# Side-chain edits in a minibinder against a bacterial DUF4352 domain-containing protein

Target sequence: MKLTSAMLADAAQVTAGKLYVLGGAFDTITARSFPVVYRSLAVVLVAEVGPSDRNRDLSLRIALFDEDGGDMGVESLGNLRVGAPASIPAGAATVVPLVGAFGNVRFPGPGGYVFVVEHEGGELARIPFRLRLAP

Starting binder sequence: GEKLYKLTVEVKASTSLTDKETGDEYELSITMRQPIWVKDLNDPDEILRVAKEQKDFHTRSIELAQKELIEMFQ

Predicted complex (target, then binder):
Amino acid sequence: MKLTSAMLADAAQVTAGKLYVLGGAFDTITARSFPVVYRSLAVVLVAEVGPSDRNRDLSLRIALFDEDGGDMGVESLGNLRVGAPASIPAGAATVVPLVGAFGNVRFPGPGGYVFVVEHEGGELARIPFRLRLAP
Amino acid sequence: GEKLYKLTVEVKASTSLTDKETGDEYELSITMRQPIWVKDLNDPDEILRVAKEQKDFHTRSIELAQKELIEMFQ
Repeated sequence: MKLTSAMLADAAQVTAGKLYVLGGAFDTITARSFPVVYRSLAVVLVAEVGPSDRNRDLSLRIALFDEDGGDMGVESLGNLRVGAPASIPAGAATVVPLVGAFGNVRFPGPGGYVFVVEHEGGELARIPFRLRLAP
Repeated sequence: GEKLYKLTVEVKASTSLTDKETGDEYELSITMRQPIWVKDLNDPDEILRVAKEQKDFHTRSIELAQKELIEMFQ
């Protein structure tokens, strides 16, 4: 399994097999003061599920760290199992949009942060971003 | 300054589906873990309110993801 896209958004959801993203693809959050609680934050992933991925458990982990590698304690652990319906040609891959939605995330100060996405102990993506104090 | 106490909220949900006509299996399980901060460990109303708000957010997000994934593979 691999990711074809990984980004931040304010919000996202999947409806009728389509990904809907609000305020996506940013790398900086501006806040008036710190600490700040960011009400709605989403990690948006587009995964490619290939033939060898079907009918087995696929693990994903999304976790948040500060720029010094400090664990923010924000984590999503997912296990996904995707079947092999007859309507999908043999050897074909399926695009699976995935959203990790995080509410009320507290950032103690300005600086760098990173979401890390892992699959089966291996890193699939890093999504760095910054918190900046408003002028 | 005002002191905050850190607590951890965890929400876990699992859903599985078997297509009876094809035997295909679809499964999604999600565990969300996140800290919350409260002003007073002896204020149970505040603790419950903050914890419930966080749990409701995660529960709703997980349920929407599970429903959509099942619908995608039907």

In the starting model, the binder's second strand paired with the target strand running from E75 to R81. The binder's helix lay alongside, meeting the target at L80, V82 and V96, at A101 to N104, and at V14 to A16. All structures and binding effects here were computed, and would need experiments to confirm them.

Each design was made from, and compared with, the best design so far. Edits were carried forward only where stated.

## 1. E68->S

Binder E68, in the helix, touched target V14 and T15 and hydrogen-bonded to the A16 backbone. Serine was predicted to be tolerated. It kept only the V14 contact, suggesting that glutamate's longer reach added little.

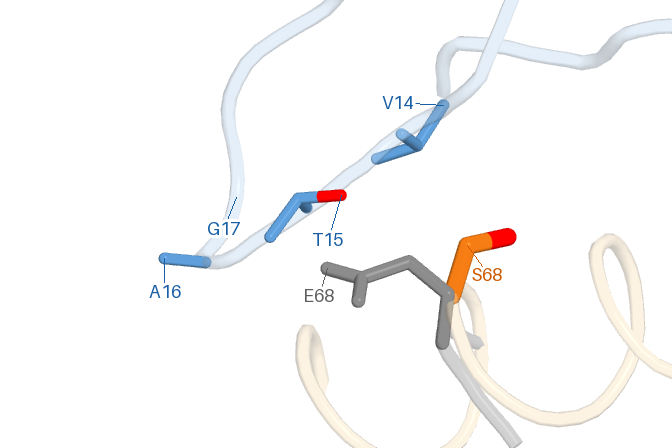
E68->S near target V14, T15, A16 and G17, with the old side chain gray, the new one orange and target residues blue. The close-ups each come from a single predicted structure, whose polar contacts are dashed; the discussion ignores those that don't recur across predictions.

## 2. R33->V

Binder R33 made a backbone hydrogen bond with target E75. The edit was predicted to be neutral. Valine kept that bond, which needs no particular side chain, and binder D24 gained one to the target A84 backbone.

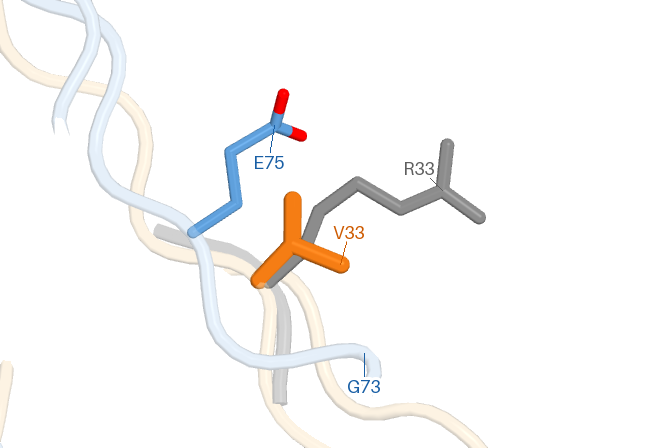
R33->V beside target G73 and E75.

## 3. I30->S/Q54->N

Binder strand residue I30 grazed target S76 to G78, while helix residue Q54 hydrogen-bonded to target N104 and the G103 backbone. The pair was predicted to be severely damaging. The binder could no longer be placed reliably, so no contacts were available to apportion the loss.

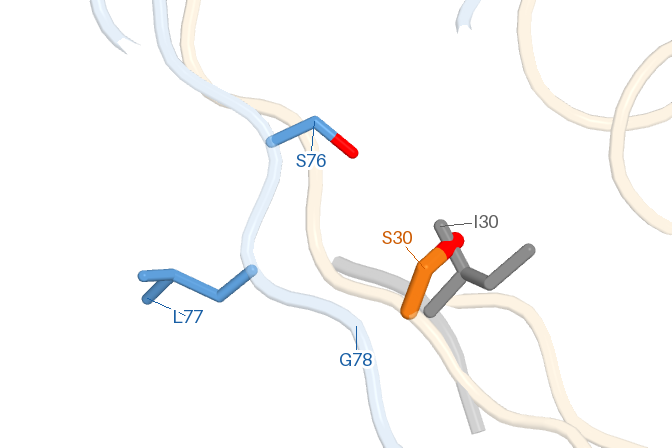
I30->S with target S76, L77 and G78.

## 4. Y26->F/L69->M

Binder Y26, on the strand, rested against target V82 and G83, and L69, in the helix, against target L80. Together the edits were predicted to be tolerated. Phenylalanine shifted to target L80, and methionine reached L80, V96 and L98, apparently an even exchange of nonpolar contacts.

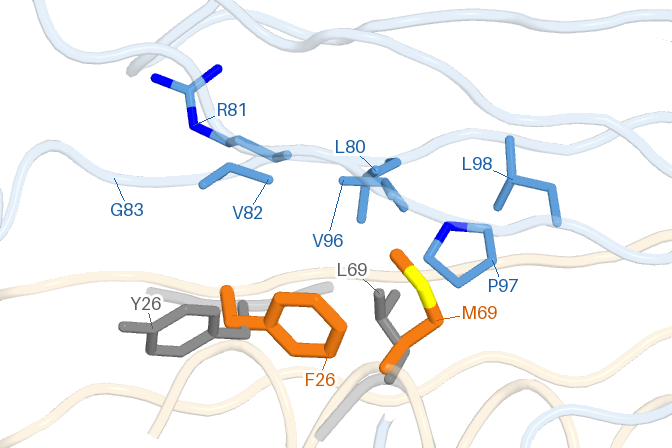
Y26->F/L69->M among target L80 to G83 and V96 to L98.

## 5. T31->I

Binder T31 paired through its backbone with target L77. Isoleucine was predicted to be tolerated. The pairing survived, plausibly because both residues are beta-branched and suit a strand.

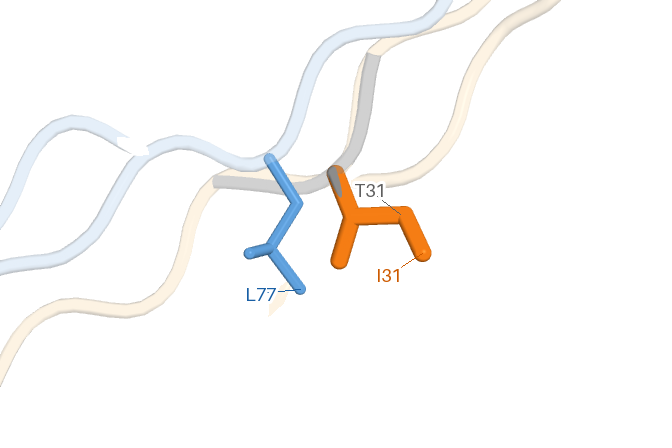
T31->I opposite target L77.

## 6. I30->S

Binder I30, in light contact with target S76 to G78, was now edited alone. This was predicted to be damaging, though less so than design 3. Serine made similarly faint contact, but binder E25 lost its backbone bond to target G83, and binder M32 left target S76. Isoleucine may have steadied the pairing strand better than a small polar residue could.

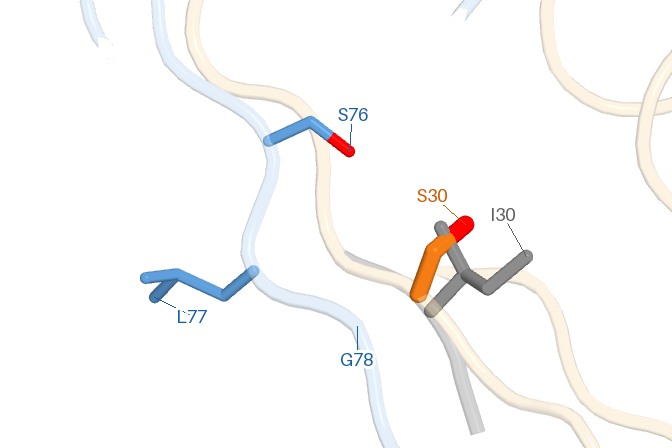
I30->S alongside target S76 to G78.

## 7. E27->S

Binder E27 shared a backbone bond with target R81 and lay near target D57. Serine was predicted to be advantageous and was carried forward. The bond remained, and binder D24 gained one to the target A84 backbone. Relief of repulsion between two negative side chains was the likely reason.

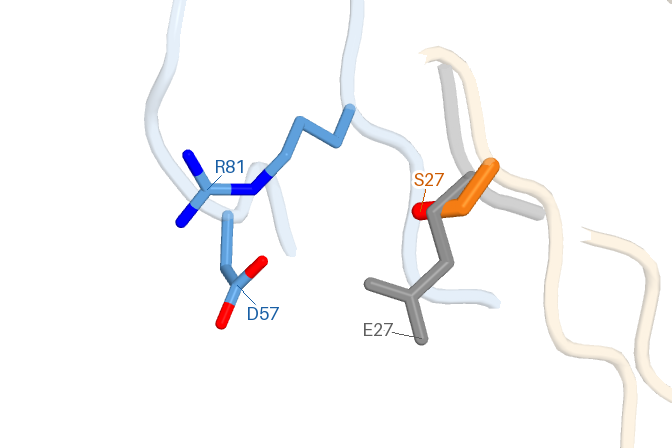
E27->S near target D57 and R81.

## 8. E25->W/S29->N

On the binder strand, E25 leaned on target R81, and S29 paired with the target N79 backbone. The combination was predicted to be damaging. Asparagine kept the pairing and tryptophan met target N55, R81 and G83, but binder D24 and Y26 lost contact with G83. The large ring may have displaced its neighbors, or asparagine may have weakened the strand.

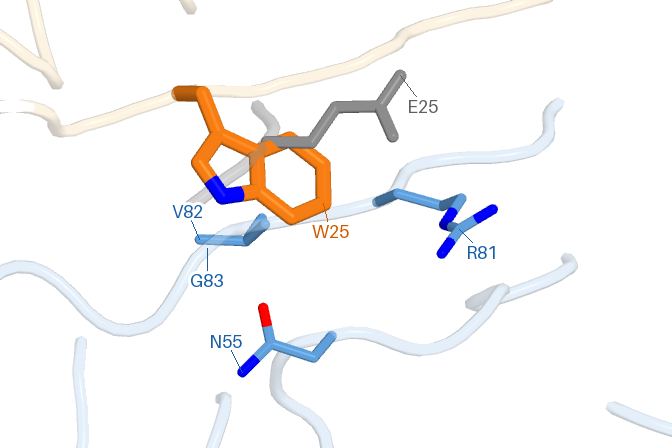
E25->W near target N55 and R81 to G83, with the old binder overlaid on the new pose.

## 9. D24->E/T31->E

Binder D24 touched target G83 and bonded to the A84 backbone; binder T31 paired with target L77. The two glutamates were predicted to be damaging. Both kept those bonds, with E24 adding one to target N55 and E31 lying against L77. A charge beside leucine could be costly, but the contacts did not settle the cause.

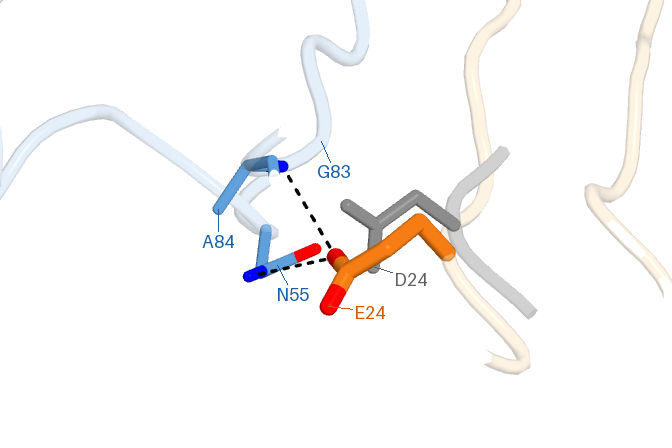
D24->E beside target N55, G83 and A84.

## 10. E68->S/L69->F

Binder E68 now touched target V14 and bonded to the A16 and G17 backbones, while binder L69 had no consistent partner. Predicted to be advantageous, both edits entered the best design so far. Serine bonded to the target V14 backbone, and phenylalanine settled against target L80 and V82. Since E68->S alone had been neutral earlier, the ring's fit on this hydrophobic patch was the likelier cause, though it was not tested separately.

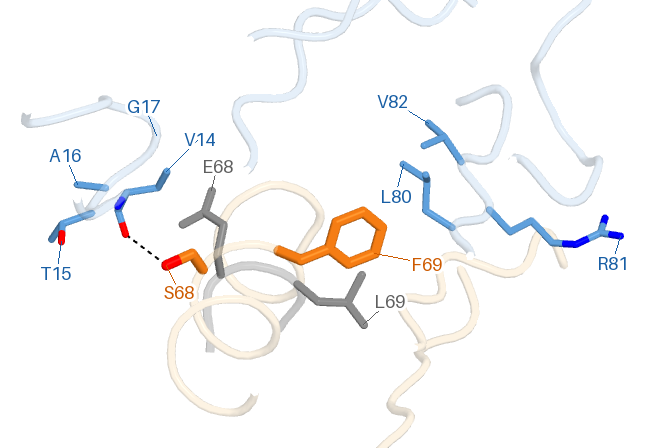
E68->S/L69->F with target V14 to G17 and L80 to V82.

## 11. D24->T/S27->W

Binder D24 bonded to target N55 and A84 and touched G83; binder S27 paired with target R81. The edits were predicted to be tolerated. Threonine retained only G83, while tryptophan kept the pairing and spread over target D57, N79 and R81. Gains may have offset losses, and position 27 remained uncharged.

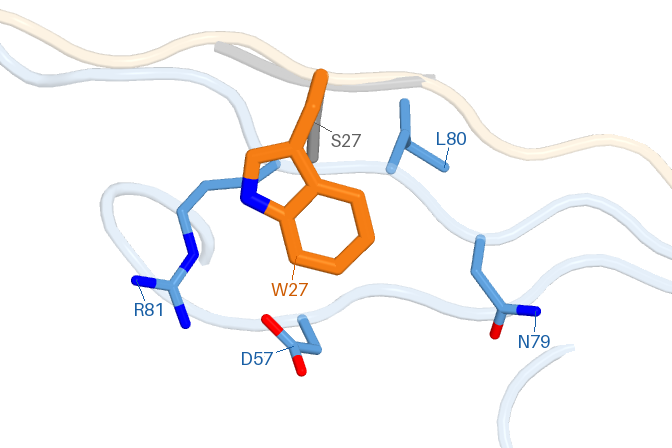
S27->W near target D57 and N79 to R81.

## 12. L48->E/Q66->L

Neither L48 nor Q66, both in the binder helix, made lasting contact with the target. The pair was predicted to be advantageous and was kept. The new residues also stayed off the interface, although binder L28 and P35 gained contacts with target L80 and V74, respectively. An indirect effect through the fold was possible, but the contacts offered no direct explanation.

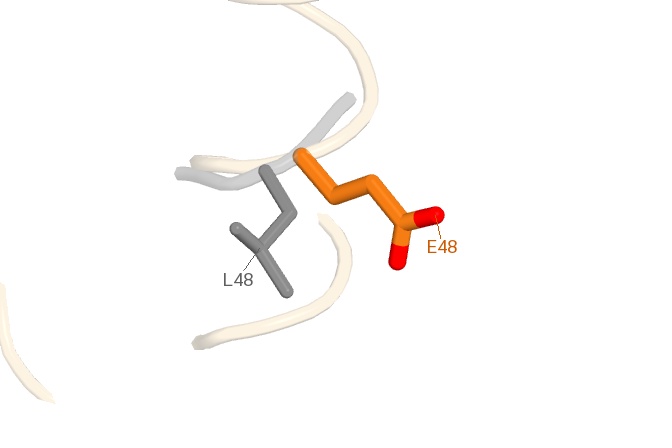
L48->E, with no target residue close enough to draw.

## 13. T31->N/Q54->N

Binder T31 paired with target L77, and binder Q54 bonded to target G103 and N104. This design was predicted to be tolerated. The pairing held, but the shorter N54 only brushed G103. Binder H58 bonded to that backbone instead, perhaps compensating.

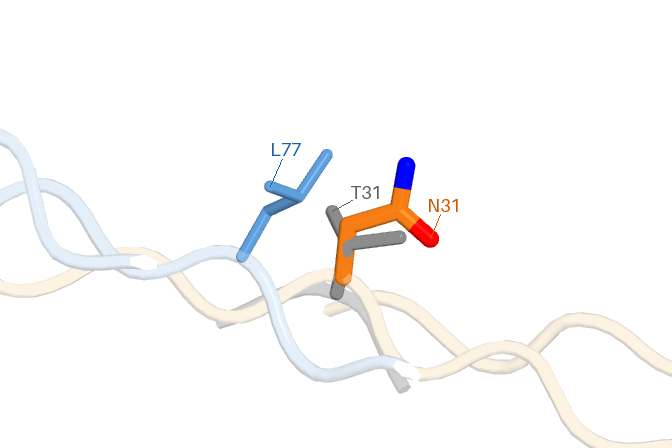
T31->N opposite target L77.

## 14. S61->E

Binder S61, in the helix, scarcely reached target A101. Glutamate was predicted to be neutral. It made fuller contact with A101, but a charged side chain probably gained little from alanine.

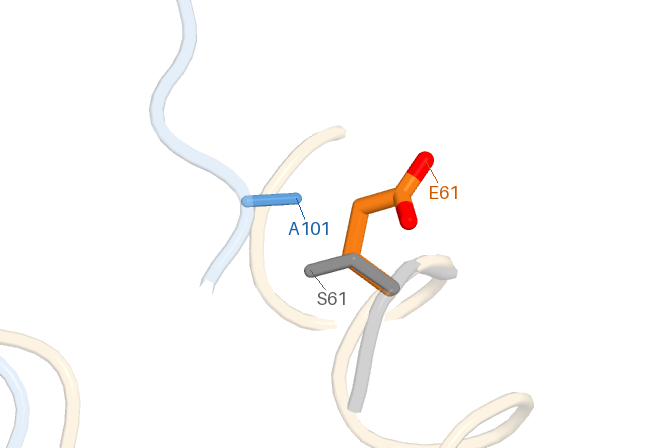
S61->E beside target A101.

## 15. S29->L/Q34->I

Binder S29 paired with target N79, while binder Q34 touched target V74 and bonded to the G103 and N104 backbones. The replacements were predicted to be tolerated. Leucine preserved the pairing, and isoleucine traded glutamine's contacts for target F102. This nonpolar packing, with a new bond from binder H58 to target G103, may have covered the loss.

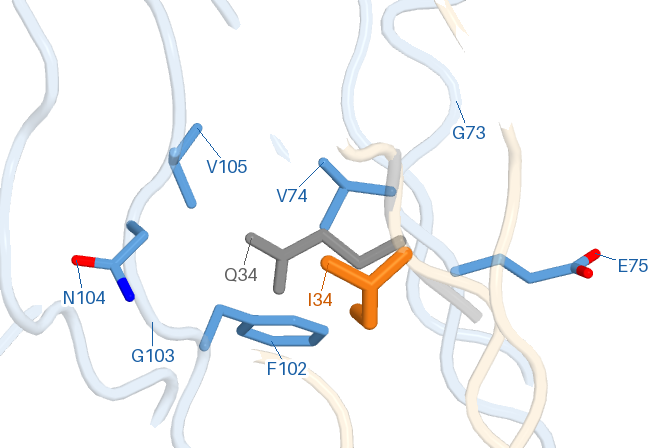
Q34->I between target G73 to E75 and F102 to V105.

## 16. E25->Q/E71->W

Binder E25 lay against target R81, and helix residue E71 skimmed target A16. These edits were predicted to be neutral. Glutamine loosened the R81 contact, tryptophan covered target A16 and G17, and binder F69 left target L80, changes that may have canceled out.

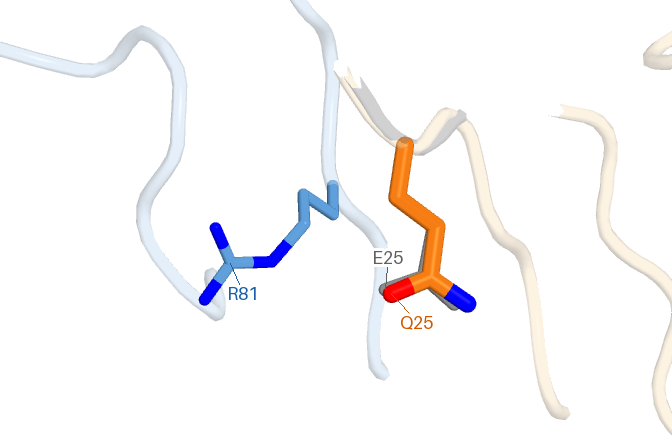
E25->Q next to target R81.

## 17. Y26->R/E53->N

Binder Y26 covered target V82 and G83, while helix residue E53 just reached target N104. The pair was predicted to be damaging. Arginine made only glancing contacts, and asparagine had no steady partner. Loss of aromatic packing was a plausible cause, though neither edit was isolated.

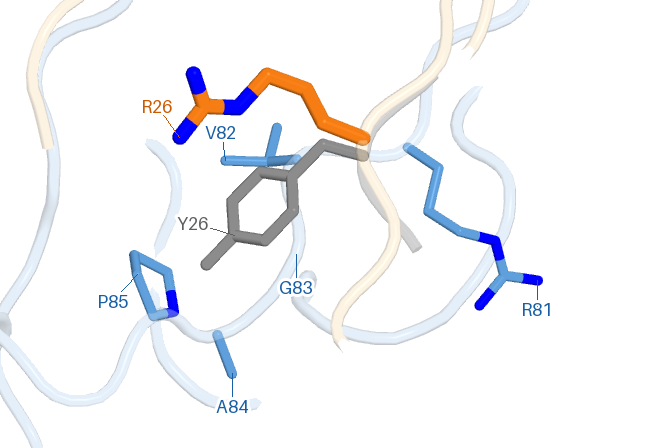
Y26->R along target R81 to P85.

## 18. E25->Y/Y26->A

Binder E25 contacted target R81, and binder Y26 contacted target V82 and G83. Editing both was predicted to be damaging. The new tyrosine bonded to target N55 and G83, but alanine merely grazed R81, and binder D24 lost its bond to N55. Together with designs 4 and 17, this suggested that position 26 benefited from an aromatic ring.

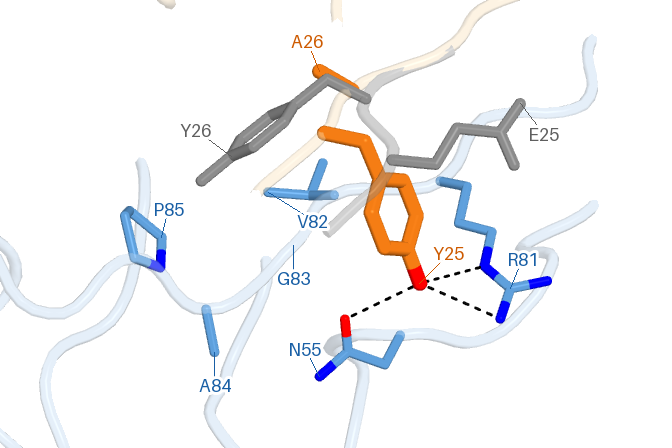
E25->Y/Y26->A near target N55 and R81 to P85.

## The best design and what the target favored

Design 12 was the best overall, combining E27->S/L48->E/Q66->L/E68->S/L69->F. The set was predicted to be strongly advantageous over the start, with a confidently modelled interface.

Final binder sequence: GEKLYKLTVEVKASTSLTDKETGDEYSLSITMRQPIWVKDLNDPDEIERVAKEQKDFHTRSIELALKSFIEMFQ

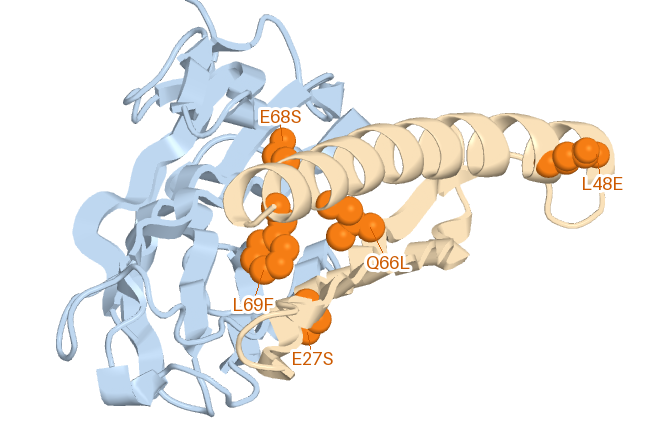
The final complex, with the target pale blue, the binder pale orange and side chains that differ from the start as orange spheres.

The predictions favored a binder strand whose positions 27, 29, 31 and 33 paired by backbone with target R81, N79, L77 and E75. These positions accepted varied side chains, with an uncharged residue preferred at 27, near target D57.

Hydrophobic packing surrounded this strand. Binder Y26, L28, F69, M72 and F73 covered the target patch around L80, V82 and V96, and binder M32 and F57 met target F102. Aromatic rings appeared useful at binder positions 26 and 69, whereas the hydrogen bonds from 34, 54 and 68 could be replaced in some settings.

The predictions argued against serine at binder position 30 and glutamate at 27. Less certainly, because the edits came in pairs, they also disfavored removing the ring at 26, combining tryptophan at 25 with asparagine at 29, and placing glutamates at both 24 and 31.